A nanobody against a nucleotide pyrophosphohydrolase

An arginine on one strand of the target met three consecutive residues of a nanobody loop, each in a different way. It belonged to a nucleoside triphosphate pyrophosphohydrolase from Rhodobacterales, and a script swapped residues in the nanobody facing it. None of these binders was made or tested, so every structure and outcome is a prediction.

The target sequence, possibly one domain of the protein, was: MTTAQMTFNGAKLALFVGRRLLVIERDDFAHIPYPGHWDFPGGGREGQETPEACALRETREEVGLEVDVSAITWRQSYERRNGRVWFFAAHLPAQRERDIVLGDEGQGWALVTPQWYLDHPLAVPHFADYLRQYLAHADGHAGPKRICR

The starting nanobody was: DVQLVESGGGLVQPGGSLRLSCAASGRTLGDYANGWFRQAPGKAREFVVAITAGGSKADAVSLEGRFTISRDNAKNTVYLQINSLRPEDTAVYYCASENPSRRGGYEDGGPFDYWGQGTLVTVSS

Numbering ran sequentially along each chain, without an antibody scheme. The arginine, target R20, lay against binder Y106, hydrogen-bonded to the backbone of E107 and formed a salt bridge with D108. That loop, CDR3, also paired its backbone with the target strand at W109 and L111. CDR2 reached target D28 and L122, while binder F37, F47 and F112 gathered around target P121.

The first candidate carried T52Q, R103K and G104Q, and it scored far below the start, which remained the running best. Binder T52 had hydrogen-bonded to target D28, while R103 had grazed target W109 and G104 had paired with its backbone. The new complex could not be modelled reliably. Losing a glycine may have strained the pairing, but no swap was isolated.

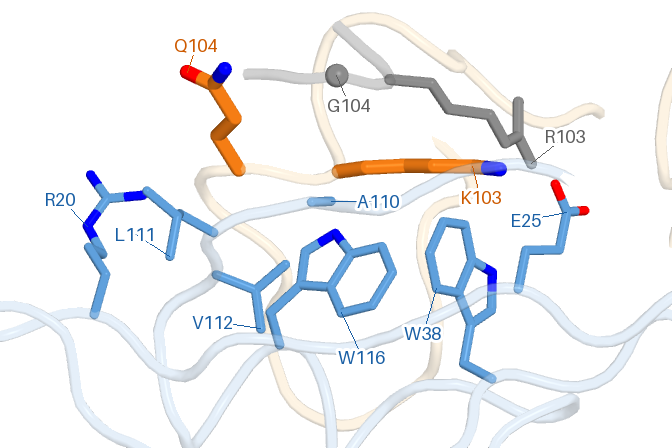
R103K and G104Q are laid onto the earlier pose near target E25, W38 and L111, with old side chains gray, new ones orange and target residues blue. Only one of the repeated predictions is pictured each time, with dashes for its possible hydrogen bonds; only those that persist from model to model count as bonds in the text.

The next candidate, with S101R, Y106R and G110P, was superior by the score and became the running best. Binder S101 had lacked a steady partner, whereas R101 formed a salt bridge with target E25 and lay against W38. Binder R106 traded the tyrosine's hydrogen bond to target E97 for a salt bridge, despite the like charge of R20 nearby. Position 110 still only brushed target W116. The new charge pairs plausibly helped, though the credit belonged to the three swaps together.

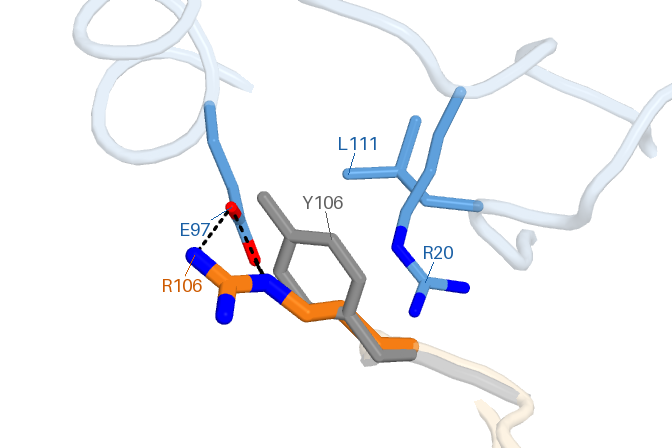
Y106R is shown with target R20, E97 and L111.

Together, A50T, G104K and R106Q were predicted to destabilize the complex greatly, and no trustworthy pose emerged. Binder A50 had rested on target L122, G104 had paired with the target strand, and R106 had offered target E97 a charge that glutamine lacks. Any of these changes could have mattered.

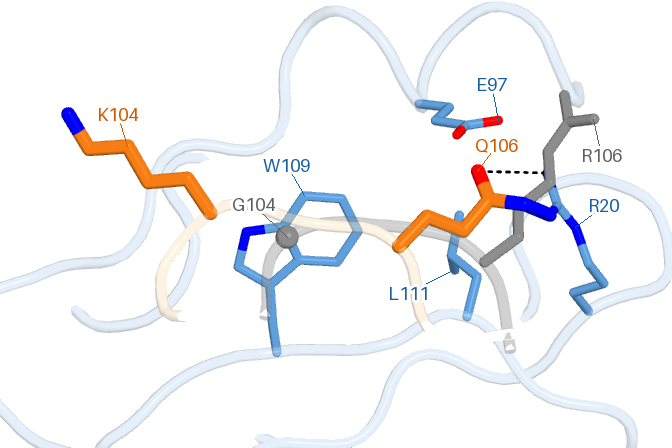
R106Q and G104K appear with target R20, E97, W109 and L111.

A candidate with E107N and D108P scored below the running best. Binder N107 kept the backbone bond to target L111 but lost contact with R20 and V112. Binder P108 settled against target W116, giving up the salt bridge to R20. Loosening the hold on that arginine probably cost more than the new contacts returned.

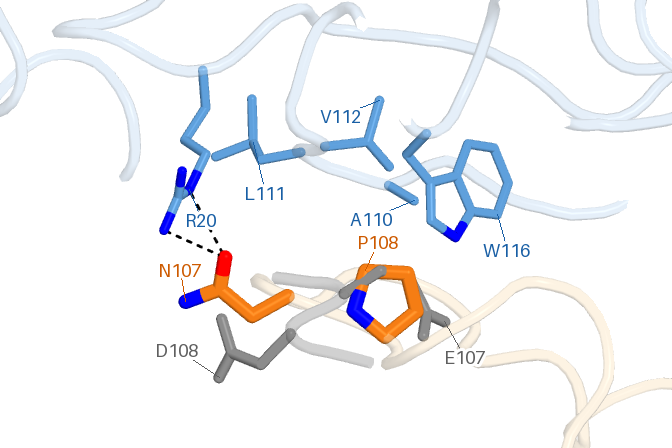
E107N and D108P are drawn with target R20, L111, V112 and W116.

The combination of A50N, R101M and G109S was far inferior by the score. It put a polar group where binder A50 had touched the hydrophobic target L122, and removed the charge facing target E25. Binder G109 had hardly met the target. Without a dependable model of this candidate, the first two swaps were only suspects.

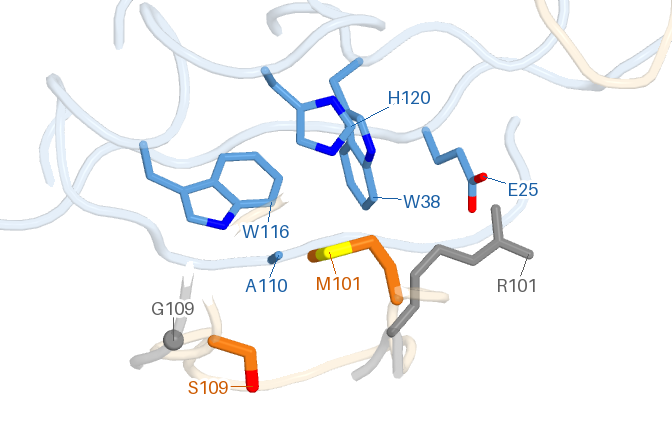
R101M and G109S are shown near target E25, W38 and W116.

With R101E, G104L and G105N, the nanobody scored far below the running best and could not be placed with confidence. In the earlier pose, binder E101 would have faced the equally negative target E25, and both strand-pairing glycines would have carried side chains. Repulsion and backbone strain were both reasonable explanations.

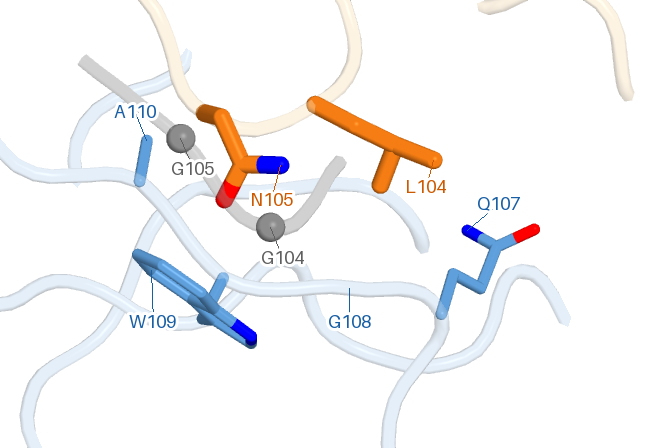
G105N and G104L appear beside target Q107, G108, W109 and A110.

The single swap A58F, in CDR2, scored about level with the running best and was not kept. Alanine had only skimmed target H37 and L122, while phenylalanine pressed against both and reached P35. The added contact brought no evident gain.

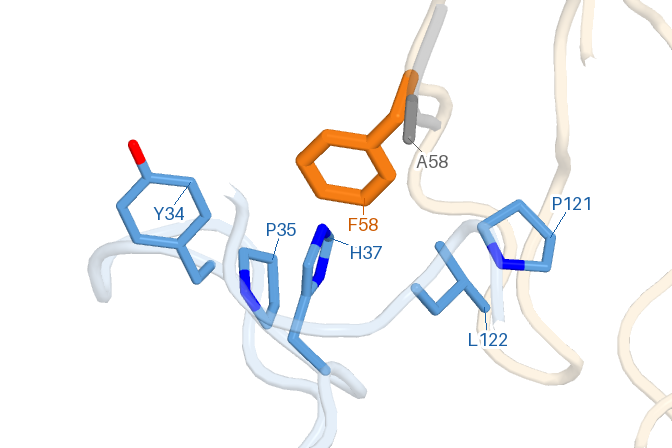
A58F is shown with target P35, H37 and L122.

Next came R102S, R106H and F112W, which were predicted to destabilize the complex severely. Binder R102 had made only glancing contact, but R106 had paired with target E97 and F112 had sat against target P121. A mostly neutral histidine or an oversized tryptophan might have been responsible, though the model was too uncertain to say.

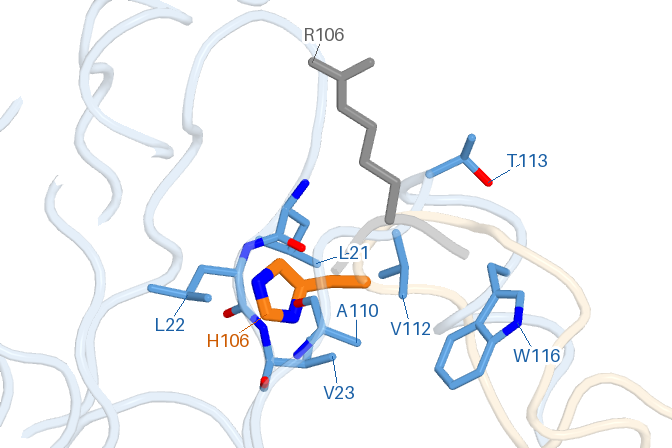
R106H is laid onto the earlier pose near target L21, L22, V23 and V112.

On its own, R106L was inferior by the score. Leucine touched target R20 and L111 and removed the meeting of like charges, but it lost the salt bridge to target E97. This suggested that reaching E97 was worth the price of sitting near R20.

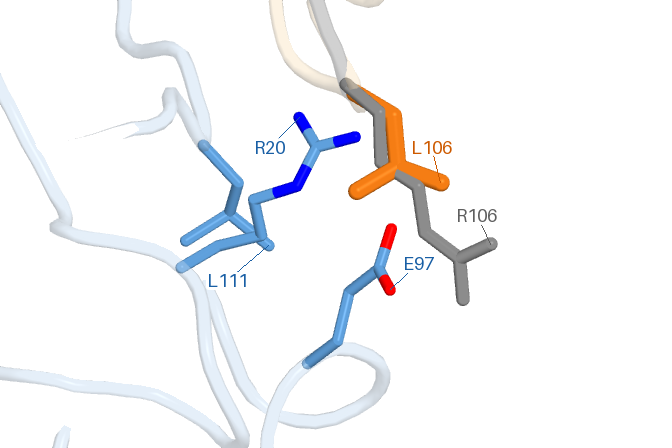
R106L is drawn with target R20, E97 and L111.

A candidate pairing S56R with R101K scored below the running best. Binder position 56 lost its hydrogen bond to target D28 and gained contact with A30. Binder K101 preserved the salt bridge to target E25 but no longer lay against W38. Arginine's flat guanidinium group may have suited that ring better, although the two swaps could not be separated.

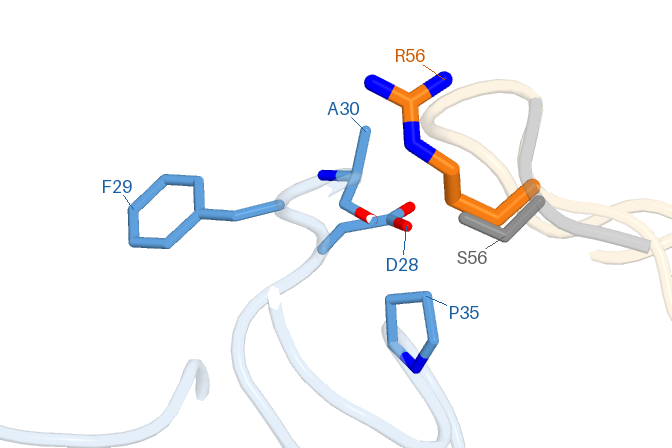
S56R appears with target D28, F29, A30 and P35.

S56A left the score essentially unchanged, so serine stayed. Alanine also lost the hydrogen bond to target D28, while still touching P35. That bond therefore seemed dispensable, and its loss was unlikely to explain the previous result.

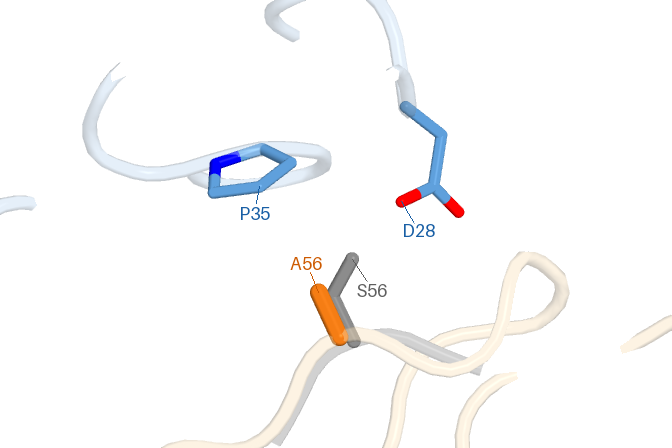
S56A is shown with target D28 and P35.

The swap G105R was predicted to destabilize the complex. Its own backbone bond to target L111 survived, but binder G104 lost its bond to target W109, and binder E107 lost its bond to target R20. A side chain here apparently disturbed the neighboring stretch of loop.

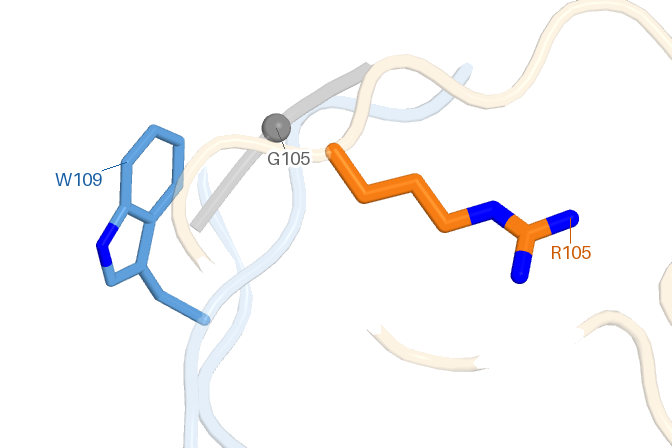
G105R is drawn beside target W109.

At the same position, G105S scored below the running best. Again the bond to target L111 held, and again the backbone of binder E107 let go of target R20. Since even serine had this effect, the loop probably depended on glycine's minimal size or its freedom of backbone angles.

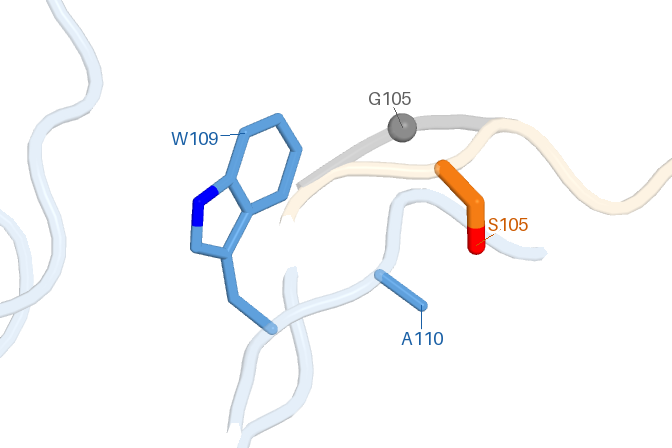
G105S appears beside target W109 and A110.

The candidate carrying E107V scored above the running best and replaced it. Valine kept the backbone bonds to target R20 and L111 and the contact with V112, and it also reached target W116. A compact hydrophobic side chain seemed to suit this patch better than a carboxylate, even though binder R101 and R103 each shed some contact.

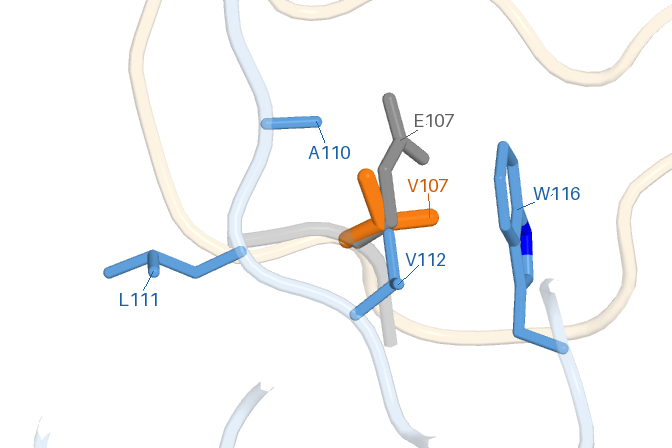
E107V is shown with target L111, V112 and W116.

Adding A53P and G109D was predicted to stabilize the complex, and both were kept. Binder P53, like the alanine before it, scarcely reached target D28. Binder D109 hydrogen-bonded through its backbone to target W116, while binder R101 regained target W38 and bonded to the backbone of G36. Neither new side chain explained the gain directly, so an effect on loop shape was one possibility.

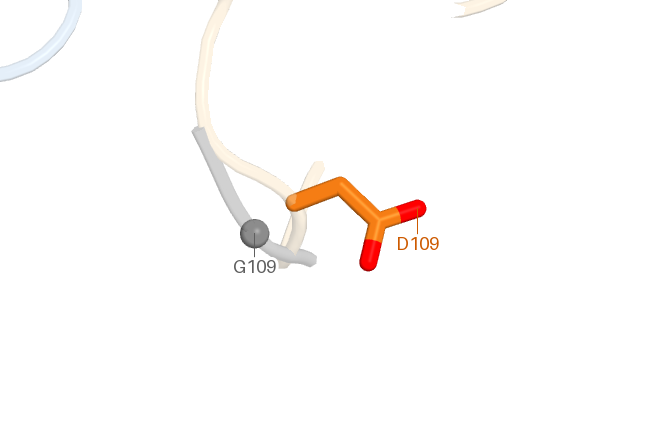
G109D is shown with no target residue near enough to draw.

A candidate with R101H and F112Y was inferior by the score. Binder H101 still touched target W38, but offered E25 a hydrogen bond in place of a salt bridge and lost the bond to G36. Binder Y112 stayed on target P121, while binder E98 lost a hydrogen bond to target H120. The missing charge was a plausible cause, though the tyrosine could have contributed.

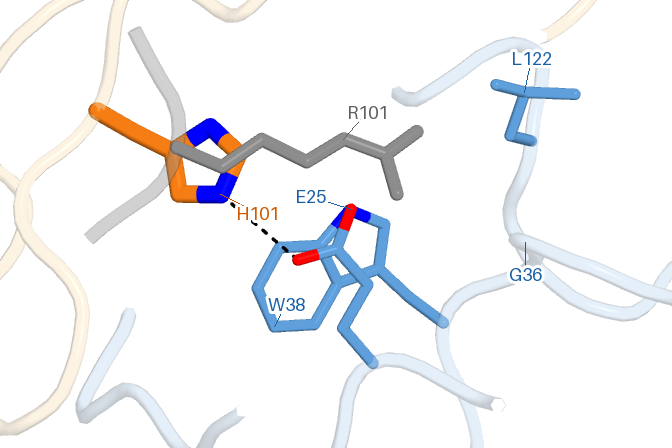
R101H appears with target E25, G36, W38 and L122.

The overall best design carried A53P, S101R, Y106R, E107V, G109D and G110P. It scored far above the start, and its interface was modelled with confidence.

Its sequence was: DVQLVESGGGLVQPGGSLRLSCAASGRTLGDYANGWFRQAPGKAREFVVAITPGGSKADAVSLEGRFTISRDNAKNTVYLQINSLRPEDTAVYYCASENPRRRGGRVDDPPFDYWGQGTLVTVSS

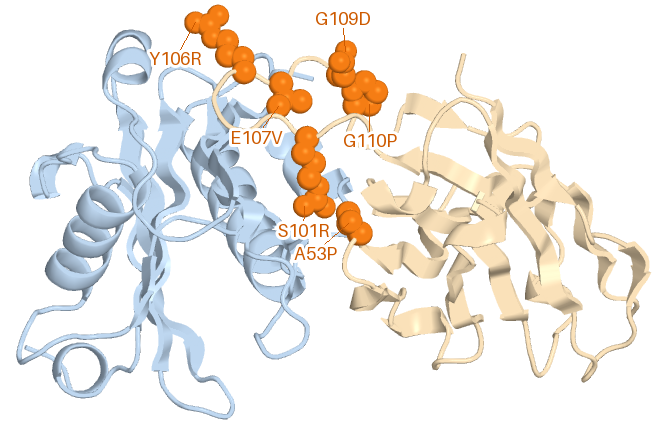
The whole final complex is shown with the target pale blue, the binder pale orange and side chains that differ from the start as orange spheres.

For this target, the predictions favored a CDR3 whose backbone paired with target W109 and L111 through glycines at binder positions 104 and 105. Around that pairing, they favored binder arginines at 101, against target E25 and W38, and at 106, against target E97. They also favored a small hydrophobic residue at binder 107 for target V112 and W116, and an aspartate at binder 108 for target R20. The best design retained its phenylalanines around target P121, its small A50 against target L122, and its hydrogen bonds from T52 and G54 to target D28.

The clearest things to avoid, according to single swaps, were a side chain at binder 105 and trading the charge at 106 for leucine. Replacing binder G104, R101 or D108 was also disfavored, though only ever tried alongside other swaps. Extra bulk at binder 58 added contact without improving the predicted binding.